# Tuning a nanobody against a Leucobacter tardus DUF1801 protein

The surface this nanobody covers on the DUF1801 domain-containing protein from Leucobacter tardus is a patchwork of strands, loops, a little helix and the N-terminal segment. It mixes aromatic and aliphatic side chains with polar and charged ones.

Target sequence: MPPASPAMFPSDTPVADVLERATGPRRPEVDALLDLFGEITHEPPVVWAGRIIGFGDVEYRYASGHGGRIPLLAFAPGAARHTIYLVSDFSEKWPELLSRLGPHRASTACLYVTRLSALDRDVLRELLERSLAETRAAAA

Starting nanobody: EVKLVESGGGLVQPGGSLRLSCAASGSTKPFINMGWYRQTPGKQRDLVADIWDGGDTRYGDSVKGRFTISRDNTKNTVYLQMNSLKPEDTAVYYCYGMLSLREEYWGQGTQVTVSS

Predicted starting complex, target first:
């Protein structure tokens, strides 16, 4: 059976096309997220999976020999909320940060935010920096 | 161990319909993305449709308006309603799921054949 193509792959899709998924007050907040993620990673934004704005591009490999590529940090604009992708189980790793962040919902690997303006920006930055550090360490 | 199991494939006449299902087992965590890719011999797997845990959907150009993806979050199950099937839709259809950006899973595939 030939190897499957990974679904998570960077593309030439214009970033501008994905930014339009955010509407109303969230649209200028996406510009703030672009600036913040770029500042933290020192990487340009690239579209992954048709909807994810990823910063950085690192290879990972499991002991089985299977692997793929992931961004160092990523988010997806949306009409109802922003989705920020973080290391798995981030809410169990850093509950004190999440308790200070402001309104959000956390899943296993996603942080959902209706409004960036309602968050503590310093807490968000620290959360992103911790997730970045773990992602870099796992790739090394 | 995480497994994705497809069902609902088969033989159908042009213009017909099929409903594919894919159930995930072996994970207590919800998937952030589930979807369907298809493959014909000698080609790469192409996106058919996917759905994210926020409800956003994506469709391949050749299936827009004919196929509908939906998901039951309570069961970690994704469905693909395929209407107005054409011979060009003949392929092996693979269920796909992501627990995180680096945790991807594929099903074994189910054959869909559209012919007279």
């Amino acid at each position: 059976m030939p190897p499957a193509s990974p679904a998570m792959f960077p593309s030439d899709t214009p970033v501008a096309d994905v930014l339009e998924r955010a509407t109303g007050p969230r649209r200028p907040e996406v510009d703030a997220l672009l600036d913040l993620f770029g500042e933290i990673t020192h990487e340009p934004p690239v579209v992954w999976a048709g909807r994810i704005i990823g910063f950085g591009d690192v290879e990972y490999r499991y002991a089985s020999g299977h692997g793929g590529r992931i961004p160092l940090l990523a988010f997806a604009p949306g009409a109802a909320r922003h989705t920020i992708y973080l290391v798995s189980d981030f809410s169990e790793k850093w509950p004190e940060l999440l308790s200070r962040l402001g309104p959000h919902r956390a899943s296993t690997a996603c942080l959902y935010v209706t409004r960036l303006s309602a968050l503590d920006r310093d807490v968000l930055r620290e959360l992103l920096e911790r997730s970045l550090a773990e992602t870099r360490a796992a790739a090394a | 161990e995480v497994k994705l199991v497809e069902s609902g494939g088969g033989l159908v006449q042009p213009g017909g319909s099929l409903r594919l299902s894919c159930a995930a087992s072996g994970s207590t965590k919800p998937f952030i993305n589930m979807g369907w890719y298809r493959q014909t011999p000698g080609k790469q797997r192409d996106l058919v449709a996917d759905i994210w845990d926020g409800g956003d959907t994506r469709y391949g150009d050749s299936v827009k308006g004919r196929f509908t993806i939906s998901r039951d979050n309570t069961k970690n199950t994704v469905y693909l309603q395929m209407n107005s099937l054409k011979p060009e839709d003949t392929a092996v259809y693979y269920c796909y799921g992501m627990l995180s950006l680096r945790e991807e899973y594929w099903g074994q595939g189910t054959q869909v054949t559209v012919s007279s």

All structures and binding effects described here are computed, and none has been measured. Each mutant is compared with the parent sequence, meaning the best design so far. Numbering is sequential along each chain and follows no antibody scheme.

## R102L

Can leucine replace this arginine in the binder's CDR3 loop?

Result: R102L is predicted to be tolerated, with no gain, so the parent sequence stays. Like arginine, leucine rests against target Y60 and I70. Its backbone keeps a hydrogen bond to Y60 but loses one to Y62, while binder S100 and E104 pick up contacts. The charge appears dispensable.

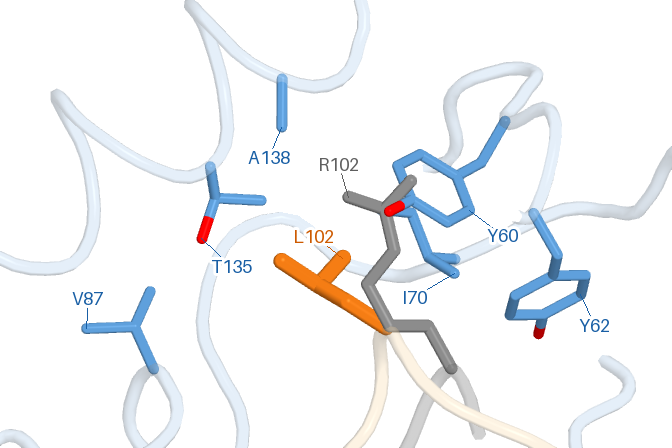
R102L near target Y60, Y62 and I70, with the old side chain gray, the new one orange and target residues blue. The close-ups each come from a single predicted structure, whose polar contacts are dashed; the text goes by what most predictions agree on, which may be fewer bonds.

## L101P

What does proline do one position earlier?

Result: L101P is predicted to be damaging. Leucine lies against target M8, P71 and Y85, whereas proline reaches only M8, and binder E103 loses its hydrogen bond to target S88. Proline probably underfills the site and may constrain the loop.

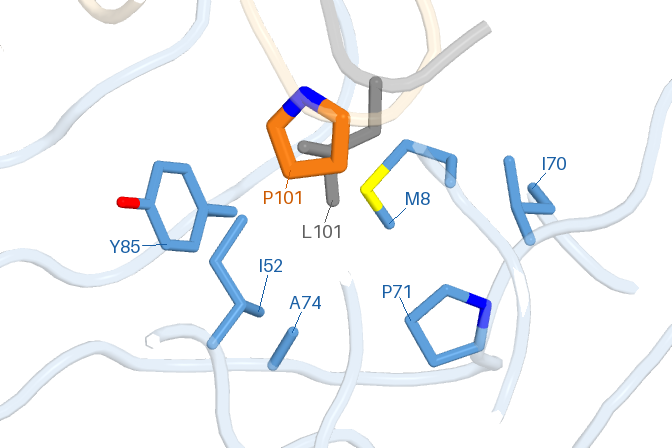
L101P with target M8, P71 and Y85.

## R102T

How does a small polar residue fare at 102?

Result: R102T is predicted to be tolerated, though it is not adopted. Threonine still meets target Y60 and I70. The backbone hydrogen bonds to Y60 and Y62 disappear, perhaps offset by binder E104 settling against target Y62.

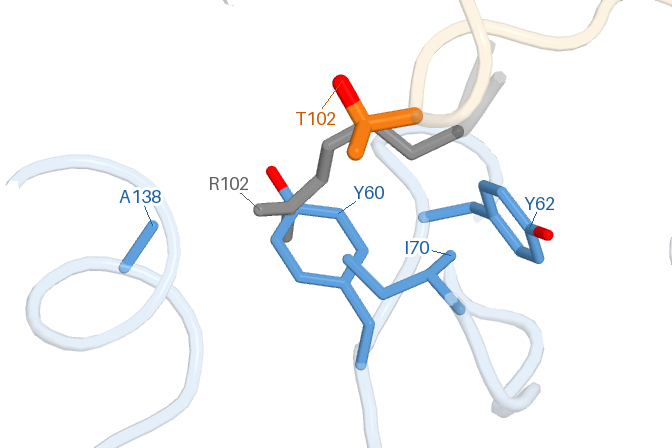
R102T beside target Y60, Y62 and I70.

## L101F

What if position 101 carries an aromatic ring?

Result: L101F is predicted to be advantageous, and this mutant becomes the parent sequence. Phenylalanine retains target M8, P71 and Y85 and adds I70 and A74, suggesting that it fills this hydrophobic pocket more completely. The backbone of binder P30 also gains a hydrogen bond to target T108.

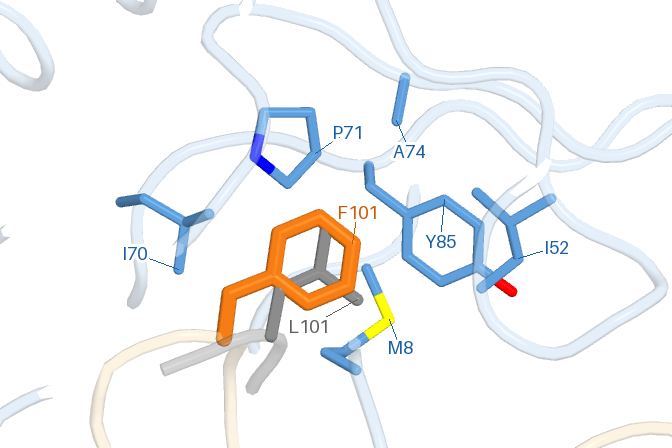
L101F among target M8, I70, P71, A74 and Y85.

## L99N

Can another CDR3 leucine give way to asparagine?

Result: L99N is predicted to be severely damaging. Leucine leans on target T108, but the mutant cannot be placed reliably on the target, leaving no contacts to compare. A nonpolar side chain here may help shape the loop.

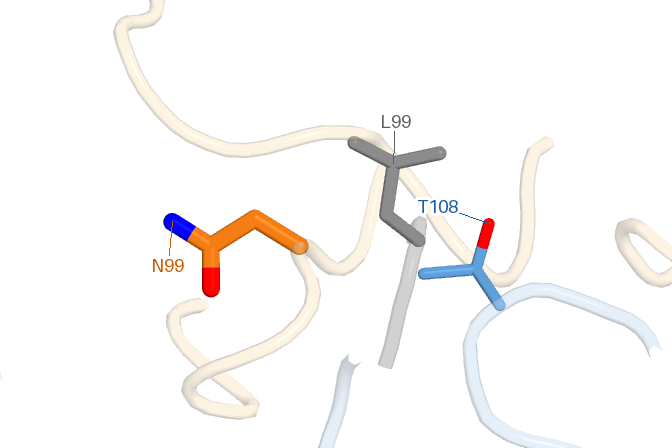
L99N next to target T108.

## F101W

How does a larger ring do at 101?

Result: The prediction for F101W is damaging. Tryptophan keeps target M8, I70 and Y85 and makes a backbone hydrogen bond to Y62, but gives up P71 and A74. Other binder contacts with target S5 and P6 vanish too. The double ring may be too bulky to sit as phenylalanine does.

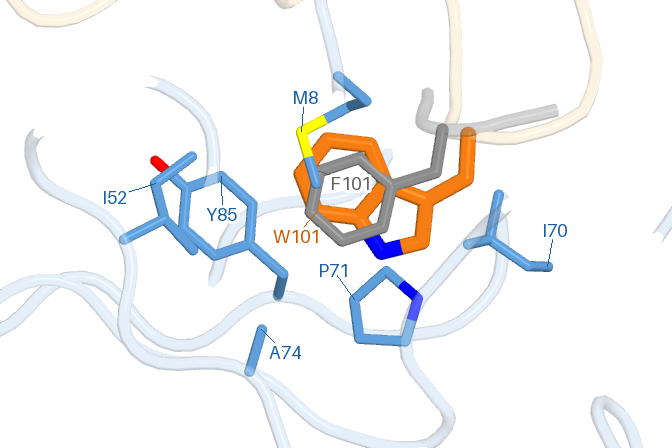
F101W with target M8, I70, P71, A74 and Y85.

## E104T

What follows from shortening this CDR3 glutamate to threonine?

Result: E104T is predicted to be tolerated, leaving the parent sequence unchanged. Glutamate hydrogen-bonds to target S5, while threonine only grazes Y60. That bond seems to contribute little.

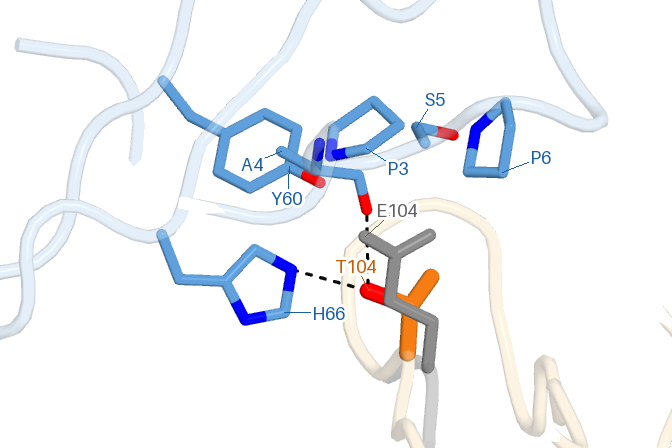
E104T near target S5, P6 and Y60.

## R58K

Does it matter which basic residue occupies this CDR2 position?

Result: R58K is predicted to be neutral and is not kept. Arginine merely brushes target P6, A7, F9 and A49, and lysine brushes only F9, so there is probably little to lose.

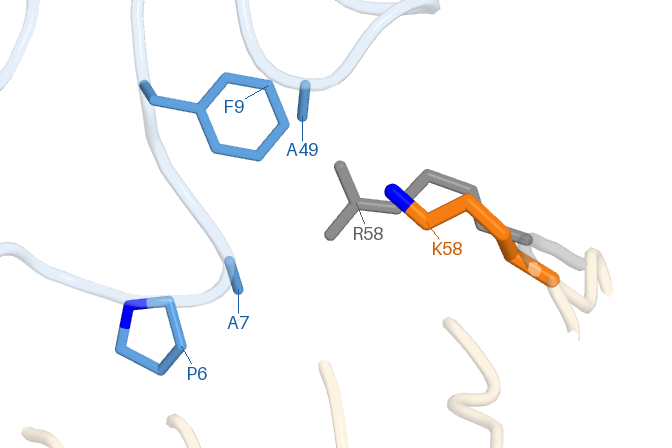
R58K beside target P6, A7, F9 and A49.

## D56N and R102L

What happens when CDR2 and CDR3 each lose a charge?

Result: Together, D56N and R102L are predicted to be advantageous, and both enter the parent sequence. Asparagine gives up aspartate's salt bridges to target R21 and R51 but still lies against R51. Leucine keeps target Y60, trades I70 for A138, and shifts its backbone hydrogen bond from Y62 to Y60. The backbone of binder F101 now bonds to Y62, and binder W106 meets target H66.

R102L alone is neutral in an earlier background and D56N is never tried alone, so neither change can take the credit.

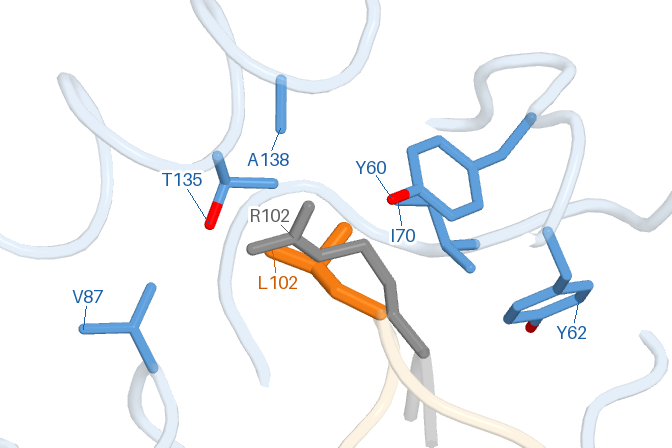
R102L with target Y60, Y62, I70 and A138.

## M98F

Is there room for a ring in place of CDR3's methionine?

Result: M98F is predicted to be damaging. Methionine touches target M8, and phenylalanine adds A7 and Y62. Yet CDR2 contacts shift: binder D53 gains some, while W52 loses target R51 and R58 trades target F9 for A49. The rigid ring may unsettle the wider interface.

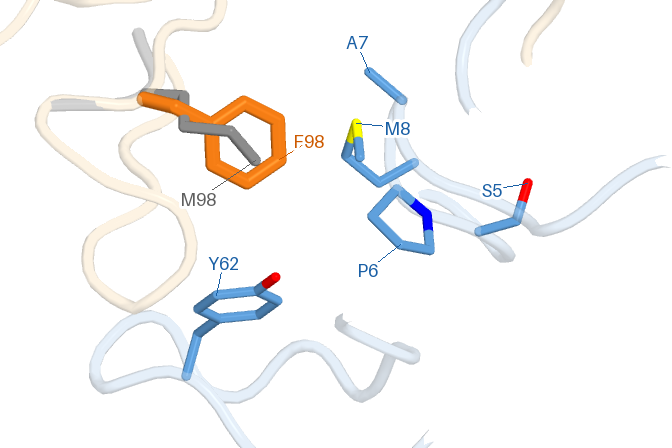
M98F near target A7, M8 and Y62.

## I32L and Y96W

What do conservative changes in CDR1 and CDR3 do together?

Result: The pair I32L and Y96W is predicted to be tolerated, and neither is carried forward. Leucine at 32 holds target Y85 but drops A109 and C110. Tryptophan at 96 rests on target A7, just as tyrosine does. These positions appear to allow some variation, though opposing effects could be cancelling.

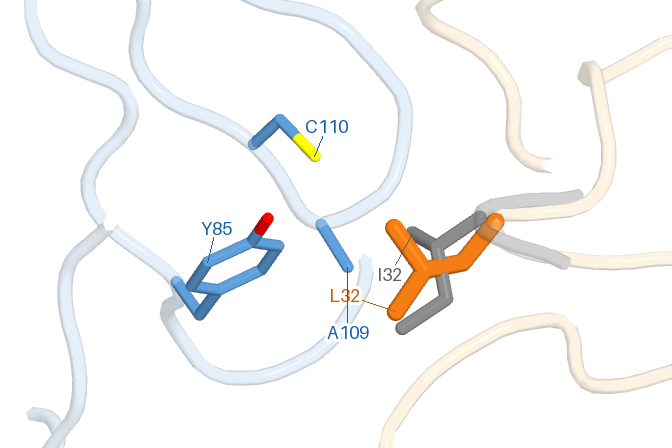
I32L with target Y85, A109 and C110.

## L102I and E104Q

How does CDR3 respond to a leucine isomer and a neutral amide?

Result: L102I with E104Q is predicted to be damaging. Isoleucine stays against target Y60 but loses the backbone hydrogen bond to it and the contact with A138. Glutamine adds a hydrogen bond to target Y62, while binder F101 loses its own. Disturbed backbone bonding is a plausible cause, but the two changes cannot be separated.

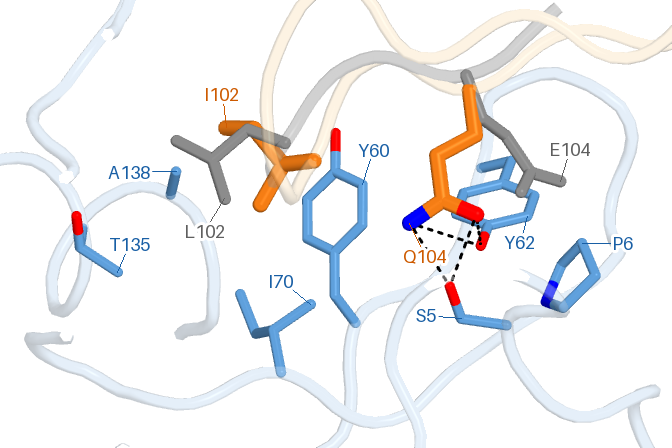
L102I and E104Q near target Y60, Y62 and A138.

## F101R

Can position 101 take a positive charge?

Result: F101R is predicted to be strongly damaging. Phenylalanine nestles among target M8, I70, P71, A74 and Y85, whereas the arginine mutant yields no trustworthy binding arrangement. Burying a charge among such nonpolar neighbours is likely to be costly.

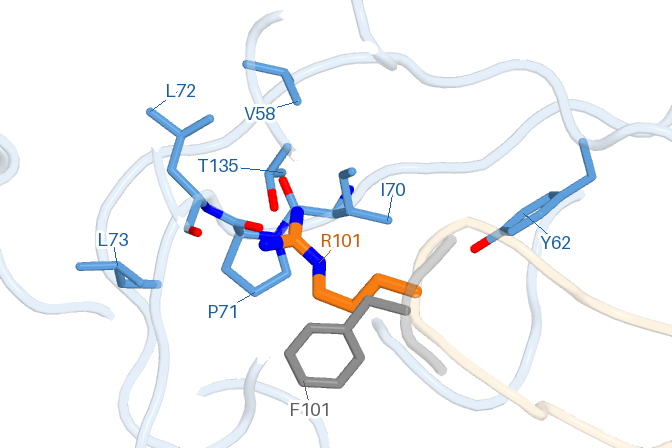
F101R laid onto the parent sequence's pose, with target Y62, I70 and P71.

## F101I

What about a branched hydrophobic residue there?

Result: The predicted effect of F101I is highly damaging. Isoleucine keeps target I70, P71 and Y85 and the backbone bond to Y62, but misses M8 and A74. Binder W52 and L102 also lose target R51 and A138, respectively. Shape seems to matter as well as hydrophobicity.

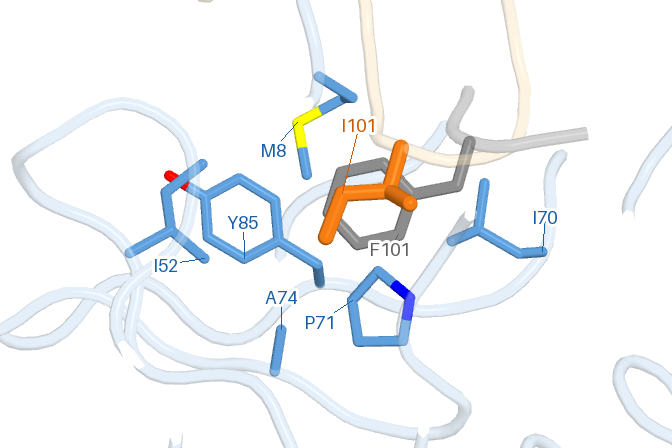
F101I among target M8, I70, P71, A74 and Y85.

## P30F

What does phenylalanine do in place of CDR1's proline?

Result: P30F is predicted to be advantageous and joins the parent sequence. The backbone hydrogen bond to target T108 survives, and the ring adds contact with S107. Elsewhere, binder L47 meets target S5 and binder S100 bonds to target S88, while I32, R58 and Y96 on the binder shed contacts. Extra coverage or a freer backbone may explain the gain.

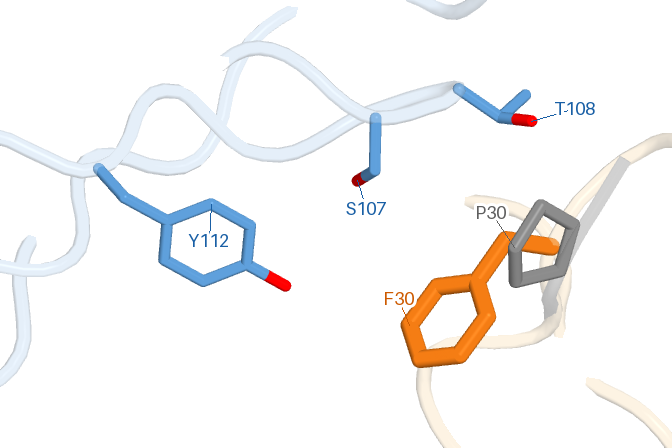
P30F beside target S107, T108 and Y112.

## M98W

How does tryptophan fare at 98?

Result: M98W is predicted to be damaging, so methionine stays. Either side chain touches target M8, but in the mutant binder W52 no longer does. As with phenylalanine here, a bulky ring seems to disturb W52's fit.

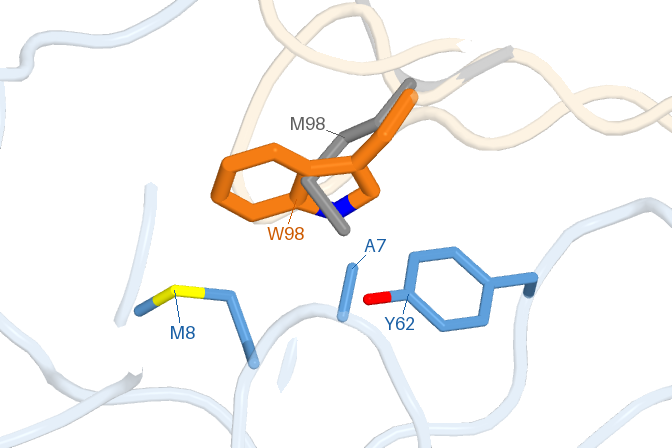
M98W with target A7, M8 and Y62.

## The design with P30F, D56N, L101F and R102L

The best design carries these four changes and is predicted to be a large improvement on the start.

Final nanobody: EVKLVESGGGLVQPGGSLRLSCAASGSTKFFINMGWYRQTPGKQRDLVADIWDGGNTRYGDSVKGRFTISRDNTKNTVYLQMNSLKPEDTAVYYCYGMLSFLEEYWGQGTQVTVSS

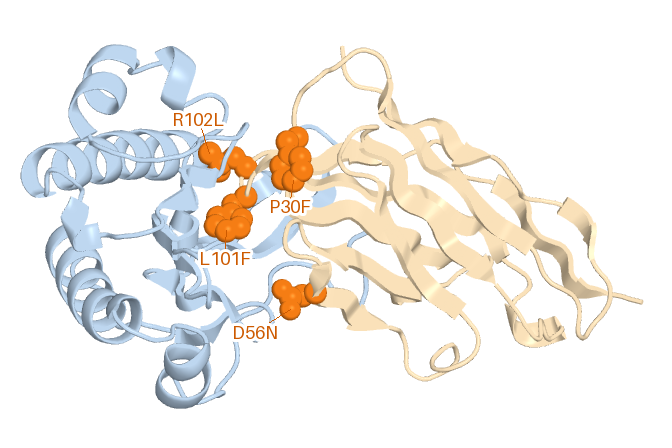
The whole final complex, with the target pale blue, the binder pale orange and side chains that differ from the start as orange spheres.

## What this target wants from a binder

The predictions favor a CDR3 anchored by phenylalanine at 101, in the pocket formed by target M8, I70, P71, A74 and Y85. Leucine, proline and tryptophan do worse there, and isoleucine and arginine far worse. Nearby, they favor flexible methionine over aromatic rings at binder position 98, and strongly prefer leucine to asparagine at 99.

Binder position 102 accepts varied side chains against target Y60, with leucine favored in combination with asparagine at 56. In CDR1, phenylalanine at 30 extends the interface over target S107. Modelled support also comes from binder K29 pairing with target D89, binder W52 lying against target M8, R51 and I52, and framework residues along the target's N-terminus, though none of these binder residues is varied.

The predictions leave room for lysine at 58, threonine at 104, and I32L with Y96W. They advise against pairing L102I with E104Q and, above all, against losing the nonpolar fit at 99 and 101.